The target was SecB from Bacteroidales, a preprotein translocase subunit, or possibly one domain of it. Its site comprised an exposed strand, a neighbouring helical surface and a stretch of loop. All structures and binding outcomes described here were computed rather than measured.

Target sequence: MSSTESKFRFNGYQILKSLIEIRDPRGISDNLDISFKKSSGINESERKYKLELEVSIEDENKLLVIKILCNGFFEFEKDITDEERHIFFNTSAPAILFPYIRAYISTLTSLSGIKPLILPTINLSKGAVKR

Starting minibinder, 66 residues: GVDSELKIRITGKDIYVKIIIFIFDKNGKLTKIKIYRFFYKNSDGSLDLPPLLQYMLSIVEEVKNQ

Co-folded model of the target and the binder:
């Protein structure tokens, strides 16, 4: 067995909070503040992992406010190594969950009648000046 | 316990990233805060949030192993 994905299974997600507030759709800035807060839990006896992500977005003018709380639910096999656990919980789970959050936010903003907001991607290997 | 937050400010093509690590004792009391800051220019057209979240989680793991 060479695939780690067969040892780690996505069991779905839930959006538990969904807030969008638009004070003035014509004044929303393209300059954004985005915040991710992570919490997680492991149930070893049931071999379940829960990843909780809270996403907060505001434009510079505070005319657009978005807050999303999302849980992702996962299962893992009993025999996984410590290295596999690290990969599954810290790499695979966020990689699986984030696209749902990205799609949800783009749909939410589009259906709200404003310019759709698509969460960008960031390549850390291309960082520049540290201050 | 350890909690974490990834903050990203986008101003044109300038991207400011802050990773905040909150460290709690066994009673749930906050004992330490660690802050990591990065500046990133998105002139290459590449911006991938899952690797940033992944990086934040790797820092959390390093802190937990202290």
């Amino acid at each position: 067995m060479s695939s780690t994905e067969s040892k780690f299974r996505f069991n779905g997600y839930q959006i538990l909070k969904s807030l969008i507030e638009i004070r003035d759709p014509r004044g929303i800035s393209d300059n954004l503040d985005i915040s991710f807060k992570k919490s997680s839990g492991i149930n070893e006896s049931e071999r379940k992992y829960k990843l909780e992500l809270e996403v907060s977005i505001e434009d510079e003018n505070k005319l657009l406010v978005i807050k999303i709380l999302c849980n992702g639910f996962f299962e893992f096999e009993k025999d996984i190594t410590d290295e596999e656990r690290h990969i599954f919980f810290n790499t695979s789970a966020p990689a699986i969950l984030f696209p749902y959050i990205r799609a949800y936010i783009s749909t939410l903003t589009s259906l709200s009648g404003i310019k759709p907001l698509i969460l960008p991607t960031i390549n850390l290997s291309k960082g520049a000046v540290k201050r | 316990g350890v909690d974490s937050e990834l903050k990203i400010r986008i101003t044109g093509k300038d991207i400011y990233v802050k990773i905040i690590i909150f460290i709690f004792d066994k009673n749930g009391k906050l004992t330490k805060i660690k802050i990591y800051r990065f500046f990133y220019k998105n002139s290459d057209g590449s911006l991938d949030l899952p690797p940033l979240l992944q990086y934040m989680l790797s820092i959390v793991e390093e802190v937990k192993n202290q």

In the starting model, the binder's first strand paired with the target backbone at Leu32, Ile34 and Phe36. A binder loop followed target Pro120 to Ile122, and the binder's helix lay across target Asn90, Pro94 and Phe98. Each mutant was made from the best design so far, the incumbent, and compared with it.

With Leu52Met, the binder likely ranked alongside the starting design. In the binder's helix, leucine had touched target Ile122 and Leu124, whereas the more flexible methionine found no lasting partner. Those contacts appeared dispensable, and the mutation was not kept.

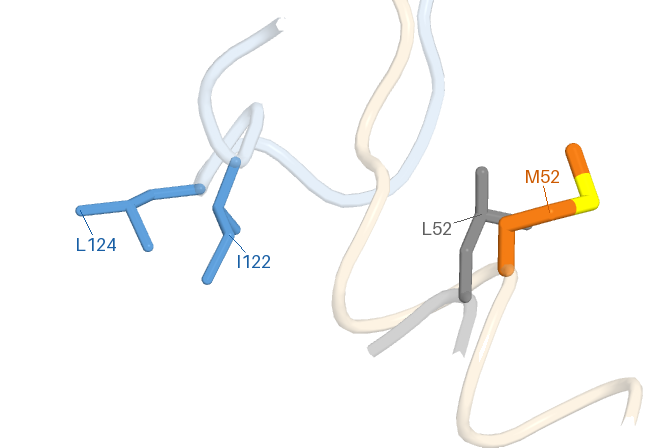
Leu52Met, with the old side chain in gray, the new one in orange and target Ile122 and Leu124 in blue. Each close-up shows one of several predicted models, with close polar atoms joined by dashes; a bond that most other predictions lack is treated as absent in the text.

Carrying Ile10Phe, the binder was predicted to be no different in strength from the incumbent. This strand position kept its backbone hydrogen bond to target Leu32 and its contact with Pro120, and the ring also reached Ile34. Binder Leu47 lost a hydrogen bond to target Thr121 and binder Leu57 left target Lys38, perhaps offsetting the gain.

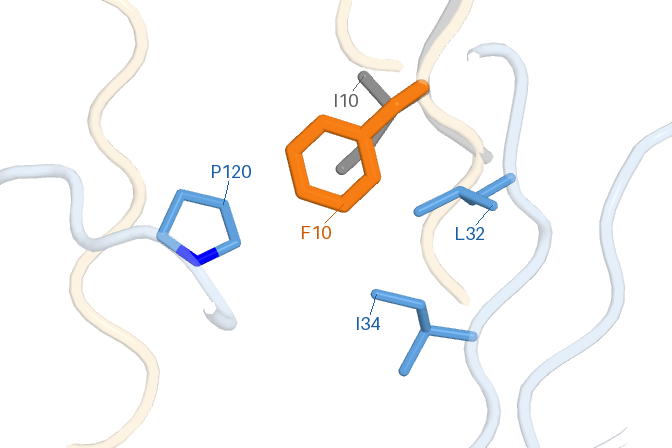
Ile10Phe with target Leu32, Ile34 and Pro120.

The Leu49Lys mutant was predicted to bind about as tightly as the incumbent. At the start of the helix, leucine had rested against target Phe36, Phe98 and Leu119. Lysine held no consistent contact, and the binder adopted a different pose, so the tie did not show that this hydrophobic patch accepted a charge.

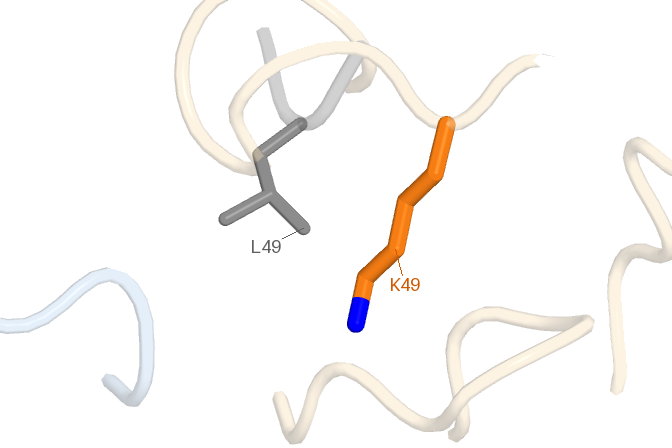
Leu49Lys, with the old binder laid onto the new pose and no target residue near enough to draw.

With Ile8Trp, the binder likely ranked below the incumbent. Ile8 had sat in the middle of the paired strand, its backbone hydrogen-bonded to target Ile34. The mutant could not be placed reliably, so crowding by the bulky indole remained only a possible explanation.

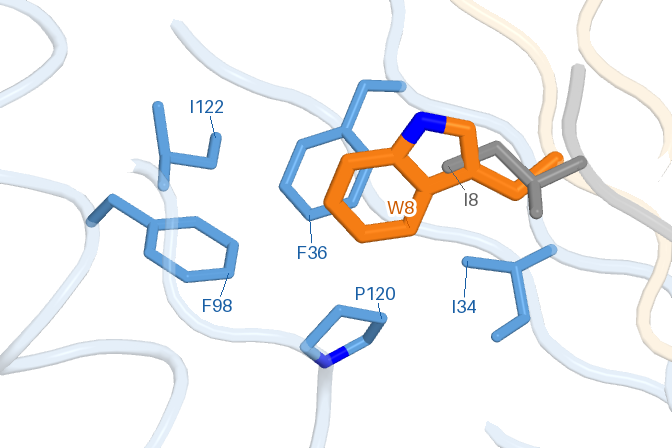
Ile8Trp with target Ile34, Phe36, Phe98, Pro120 and Ile122.

Carrying Pro50Val, the design was predicted to be a stronger binder, and it became the incumbent. Near the start of the helix, proline had touched only target Phe98, while valine also reached Ala95. Binder Gln54 gained a hydrogen bond to the backbone of target Thr91. These gains probably outweighed a lost contact between binder Thr11 and target Asn31, and the approach of binder Lys64 to the like-charged target Lys38.

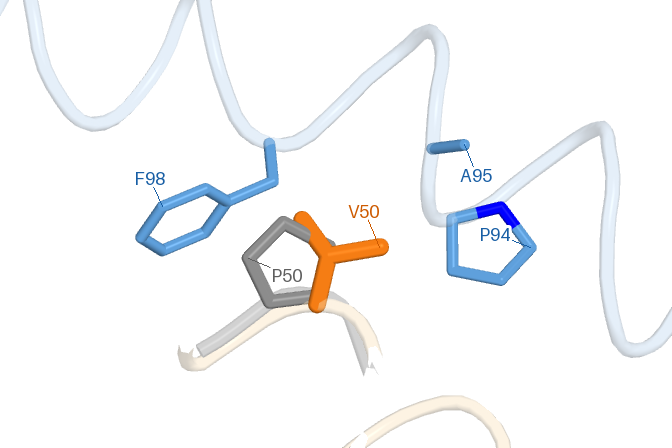
Pro50Val with target Pro94, Ala95 and Phe98.

The Val50Leu mutant was computed to bind more tightly than the incumbent and replaced it. Leucine retained target Ala95 and Phe98 and extended to Pro94, while binder Ile8 settled against target Ile34. The longer side chain plausibly covered more of this nonpolar surface, and leucine also generally suits a helix better than valine does.

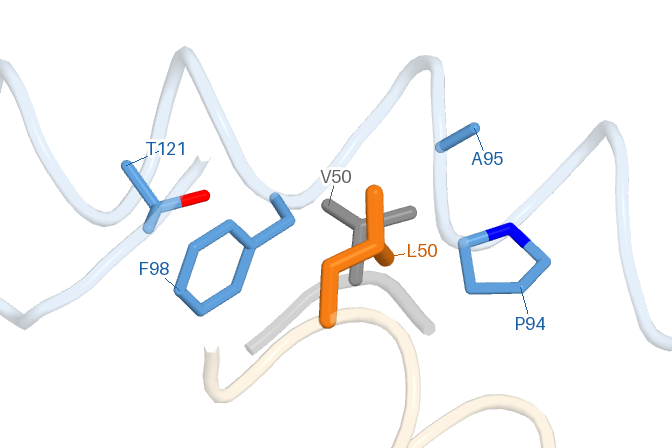
Val50Leu with target Pro94, Ala95, Phe98 and Thr121.

With Glu5Lys, the binder likely ranked below the Leu50 incumbent. On the first strand, glutamate had hydrogen-bonded to target Ser35 and lain against Lys37, but lysine merely grazed target Phe36. Placing a positive charge beside the target's lysine may have turned the side chain away.

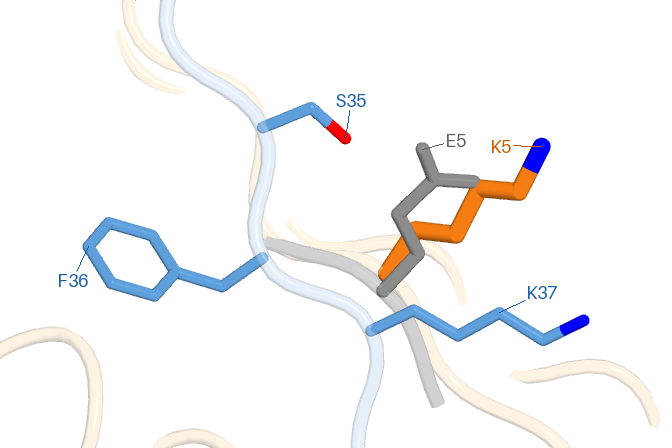
Glu5Lys with target Ser35, Phe36 and Lys37.

Carrying Met56Tyr, the design was predicted to be a far stronger binder and became the incumbent. Methionine in the helix had only brushed target Phe36 and Lys38. Tyrosine lay against both and hydrogen-bonded to the Lys38 backbone, suggesting that a ring with a polar tip suited this edge of the target strand. Nearby, binder Leu53, Leu57 and Val60 gained contacts with target Phe98, Leu51 and Lys38, respectively, and binder Lys64 no longer sat close to target Lys38. Some packing was lost at binder Ile8 and Glu61.

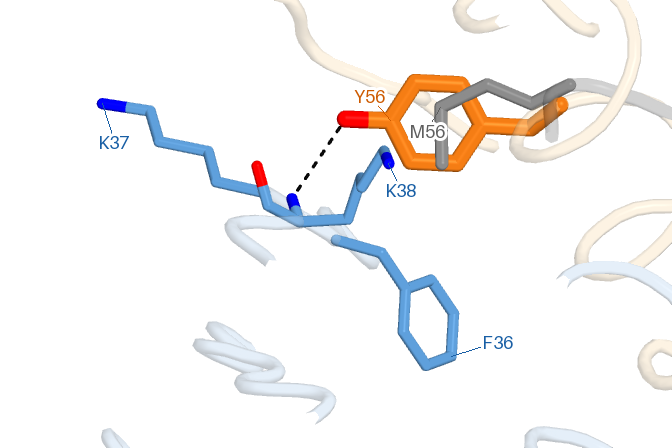
Met56Tyr with target Phe36, Lys37 and Lys38.

The Glu61Thr mutant was expected to bind about as tightly as the incumbent, which now held Leu50 and Tyr56. Late in the helix, glutamate had hydrogen-bonded to target His86 and Asn90. The shorter threonine kept only the bond to Asn90, suggesting that the link to His86 added little.

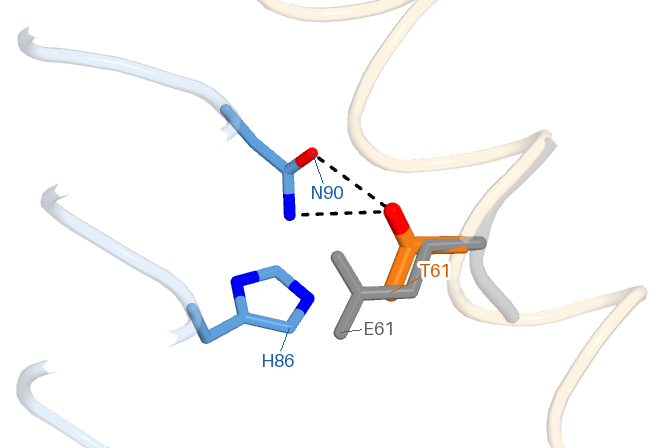
Glu61Thr with target His86 and Asn90.

With Leu57Phe, the binder likely ranked level with the incumbent. From the helix, leucine had met target Lys38, Leu51, Asn90 and Pro94. Phenylalanine preserved these contacts and added the target's Leu53, so the pocket seemed to accommodate a larger hydrophobic group without rewarding it.

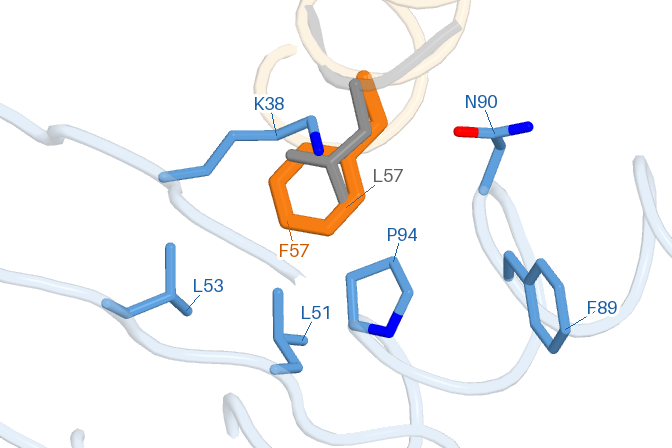
Leu57Phe with target Lys38, Leu51, Leu53, Phe89, Asn90 and Pro94.

Carrying Gln54Phe, the binder matched the incumbent in predicted strength. This helix glutamine had touched target Thr91 and Pro94 and hydrogen-bonded to the Thr91 backbone. The ring gave up that bond but reached target Ala95, while binder Leu50 lost touch with target Pro94. The exchange appeared roughly even.

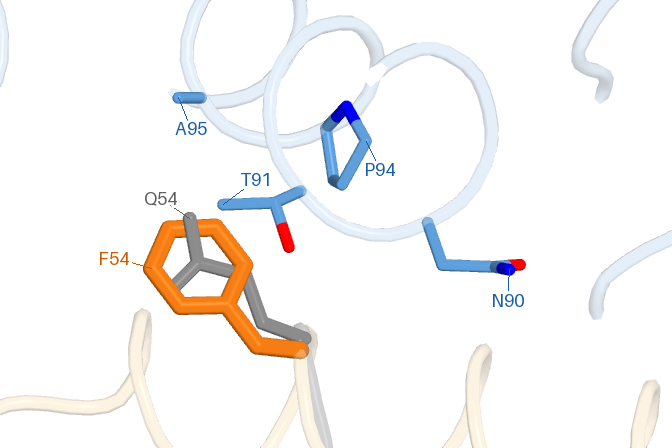
Gln54Phe with target Asn90, Thr91, Pro94 and Ala95.

The Ile10Met mutant was modelled as binding about as tightly as the incumbent. Both residues made the same backbone hydrogen bond to target Leu32. Together with the phenylalanine result, this suggested that strand pairing mattered more here than the shape of the hydrophobic side chain.

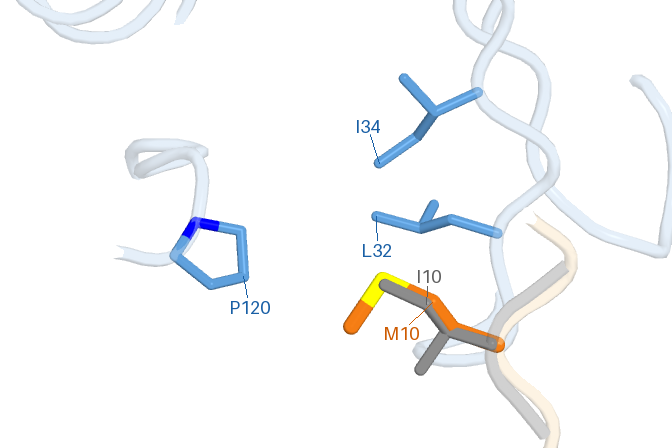
Ile10Met with target Leu32, Ile34 and Pro120.

With Leu6Lys, the binder likely ranked far below the incumbent. On the first strand, leucine had both paired with the backbone of target Phe36 and leaned against that residue. No dependable arrangement emerged for the mutant. The cost of burying a charge beside an aromatic ring was a plausible cause, though there were no new contacts to confirm it.

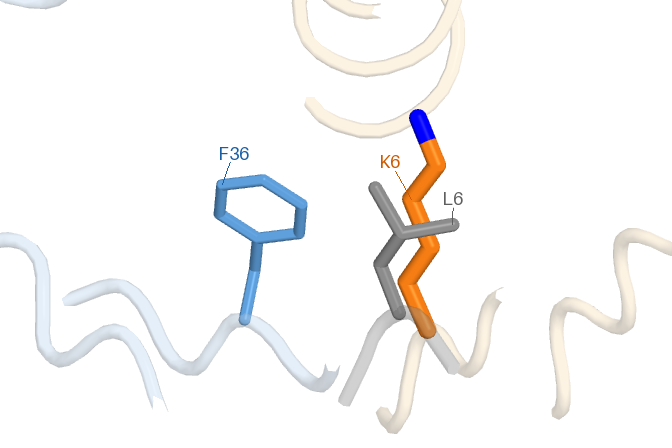
Leu6Lys with target Phe36.

Carrying Leu57Asp, the design was predicted to be a far weaker binder than the incumbent. Aspartate formed a salt bridge with target Lys38 but gave up the leucine's contacts with target Leu51, Asn90 and Pro94. The pose shifted, binder Leu53 parted from target Leu53 and Pro94, and binder Leu49 lost its backbone bond to target Pro120. A charge pair apparently could not replace hydrophobic filling of this pocket.

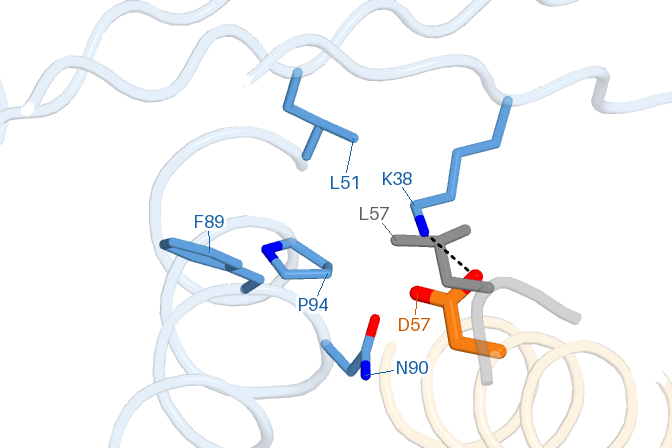
Leu57Asp with target Lys38, Leu51, Phe89, Asn90 and Pro94.

The Leu6Met mutant was computed to bind about as tightly as the incumbent. Methionine preserved both the backbone bond and the side-chain contact with target Phe36. Since methionine is long and flexible like lysine, the contrast pointed to charge as the likely problem in Leu6Lys.

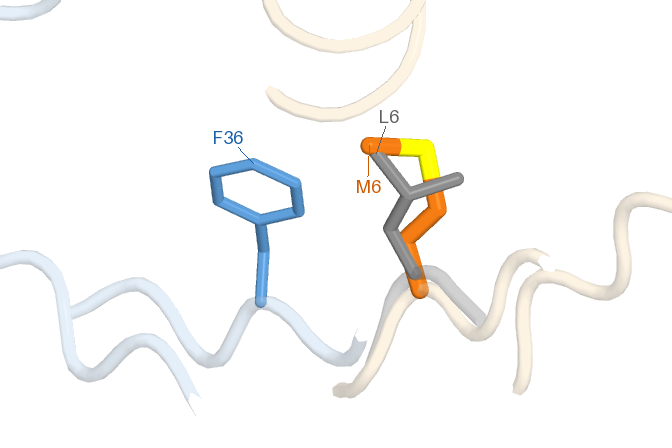
Leu6Met with target Phe36.

With Arg9Gly, the binder likely ranked alongside the incumbent. The strand lost its salt bridge to target Asp33, leaving glycine only marginally in touch with Leu32 and Asp33, while binder Thr11 regained target Asn31. The bridge may have been worth little, as is common when water competes for both charges.

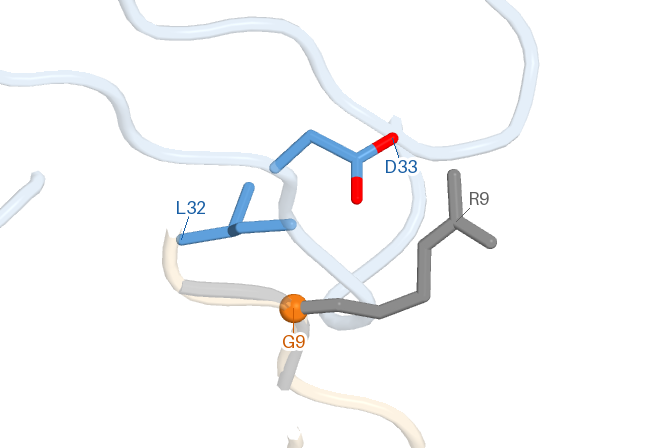
Arg9Gly with target Leu32 and Asp33.

Carrying Leu53Lys, the binder was expected to be far weaker than the incumbent. This helix leucine had nestled among target Phe36, Leu53, Pro94 and Phe98. In a shifted pose, lysine only skimmed target Ile87, Thr91 and Leu124. The binder's N-terminus picked up contacts with target Lys38 and Ser39, but binder Ile8, Asp48 and Leu49 each lost packing. The complex probably rearranged to keep the charge out of its hydrophobic centre.

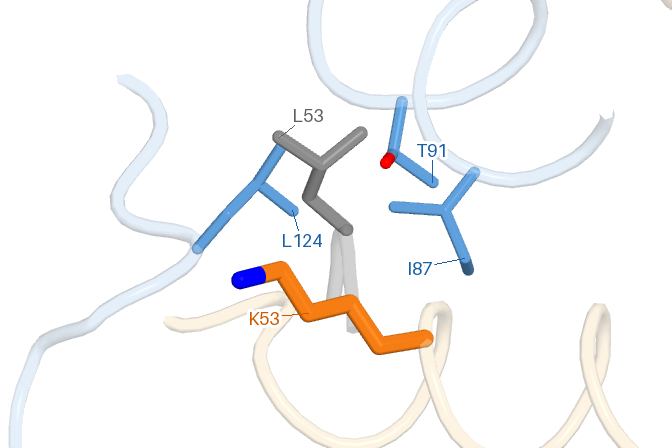
Leu53Lys, with the old binder laid onto the new pose and target Ile87, Thr91 and Leu124 drawn.

The Glu5Phe mutant was predicted to bind about as tightly as the incumbent. Phenylalanine lost the hydrogen bond to target Ser35 but stayed against target Lys37, which gained a salt bridge to binder Asp3. Glutamate therefore seemed replaceable, and the earlier lysine result more likely reflected repulsion or lost contact with Lys37, although it came from a different incumbent.

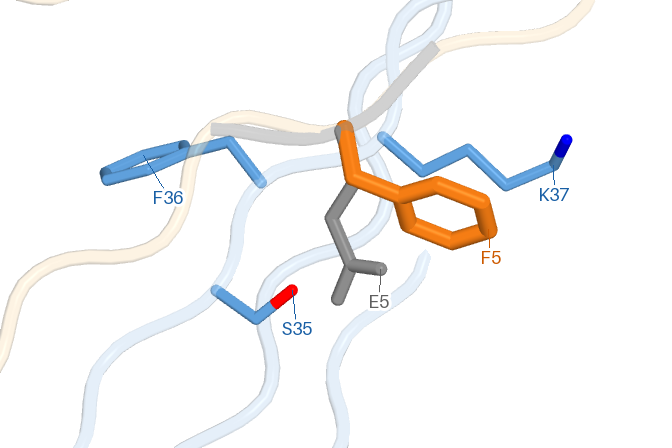
Glu5Phe with target Ser35, Phe36 and Lys37.

With Leu49Val, the binder likely ranked even with the incumbent. In this background, leucine had touched target Leu119 and Pro120 and made a backbone bond to the latter. Valine lost that bond and instead contacted target Phe36, Phe98 and Pro120, while binder Ile8 left Phe36. One set of hydrophobic contacts seemed to substitute for another.

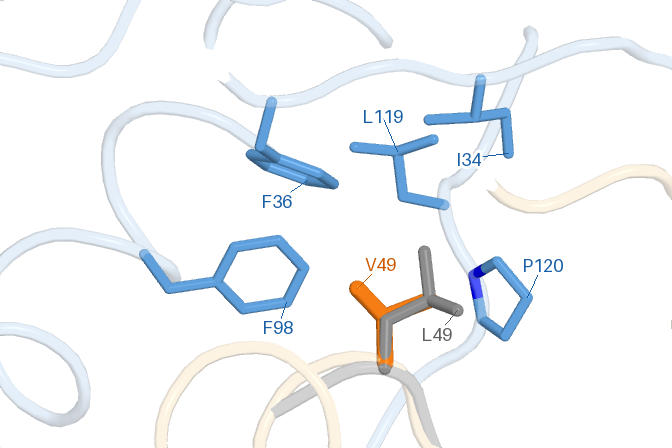
Leu49Val with target Ile34, Phe36, Phe98, Leu119 and Pro120.

The best design overall carried Pro50Leu, reached by way of valine, and Met56Tyr. It ranked far above the start in predicted binding, and its interface was modelled with confidence.

Final sequence: GVDSELKIRITGKDIYVKIIIFIFDKNGKLTKIKIYRFFYKNSDGSLDLLPLLQYYLSIVEEVKNQ

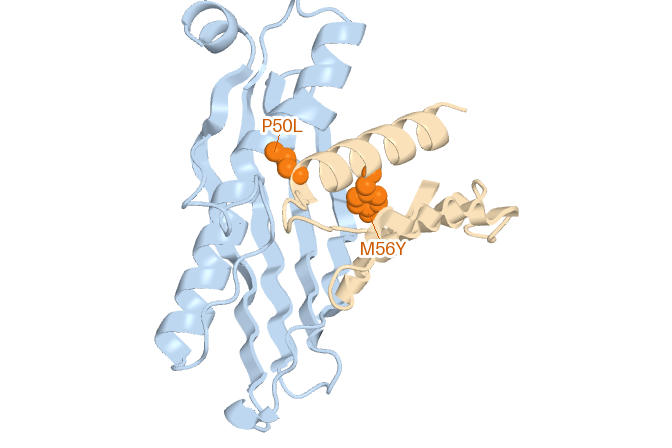
The whole final complex, with the target in pale blue, the binder in pale orange and the side chains that differ from the start as orange spheres.

Taken together, the predictions favored a binder that paired a strand with target Leu32 to Phe36 and set a hydrophobic helix face between that strand and target Pro94 to Phe98. At binder position 50 they preferred leucine, spanning target Pro94, Ala95 and Phe98, to valine or proline. At position 56 they strongly preferred tyrosine, which met target Phe36 and bonded to the Lys38 backbone. Binder positions 6, 53 and 57 appeared to anchor the interface with nonpolar side chains: leucine or methionine at 6, leucine at 53, and leucine or phenylalanine at 57.

Binder positions 9, 10, 49, 52, 54 and 61 tolerated the individual substitutions tried without predicted gain, although lysine at 49 changed the pose, and position 5 accepted either glutamate or phenylalanine. The predictions disfavored tryptophan at 8, lysine at 5 beside target Lys37 and, most of all, the charged residues tried at 6, 53 and 57, even where a salt bridge formed.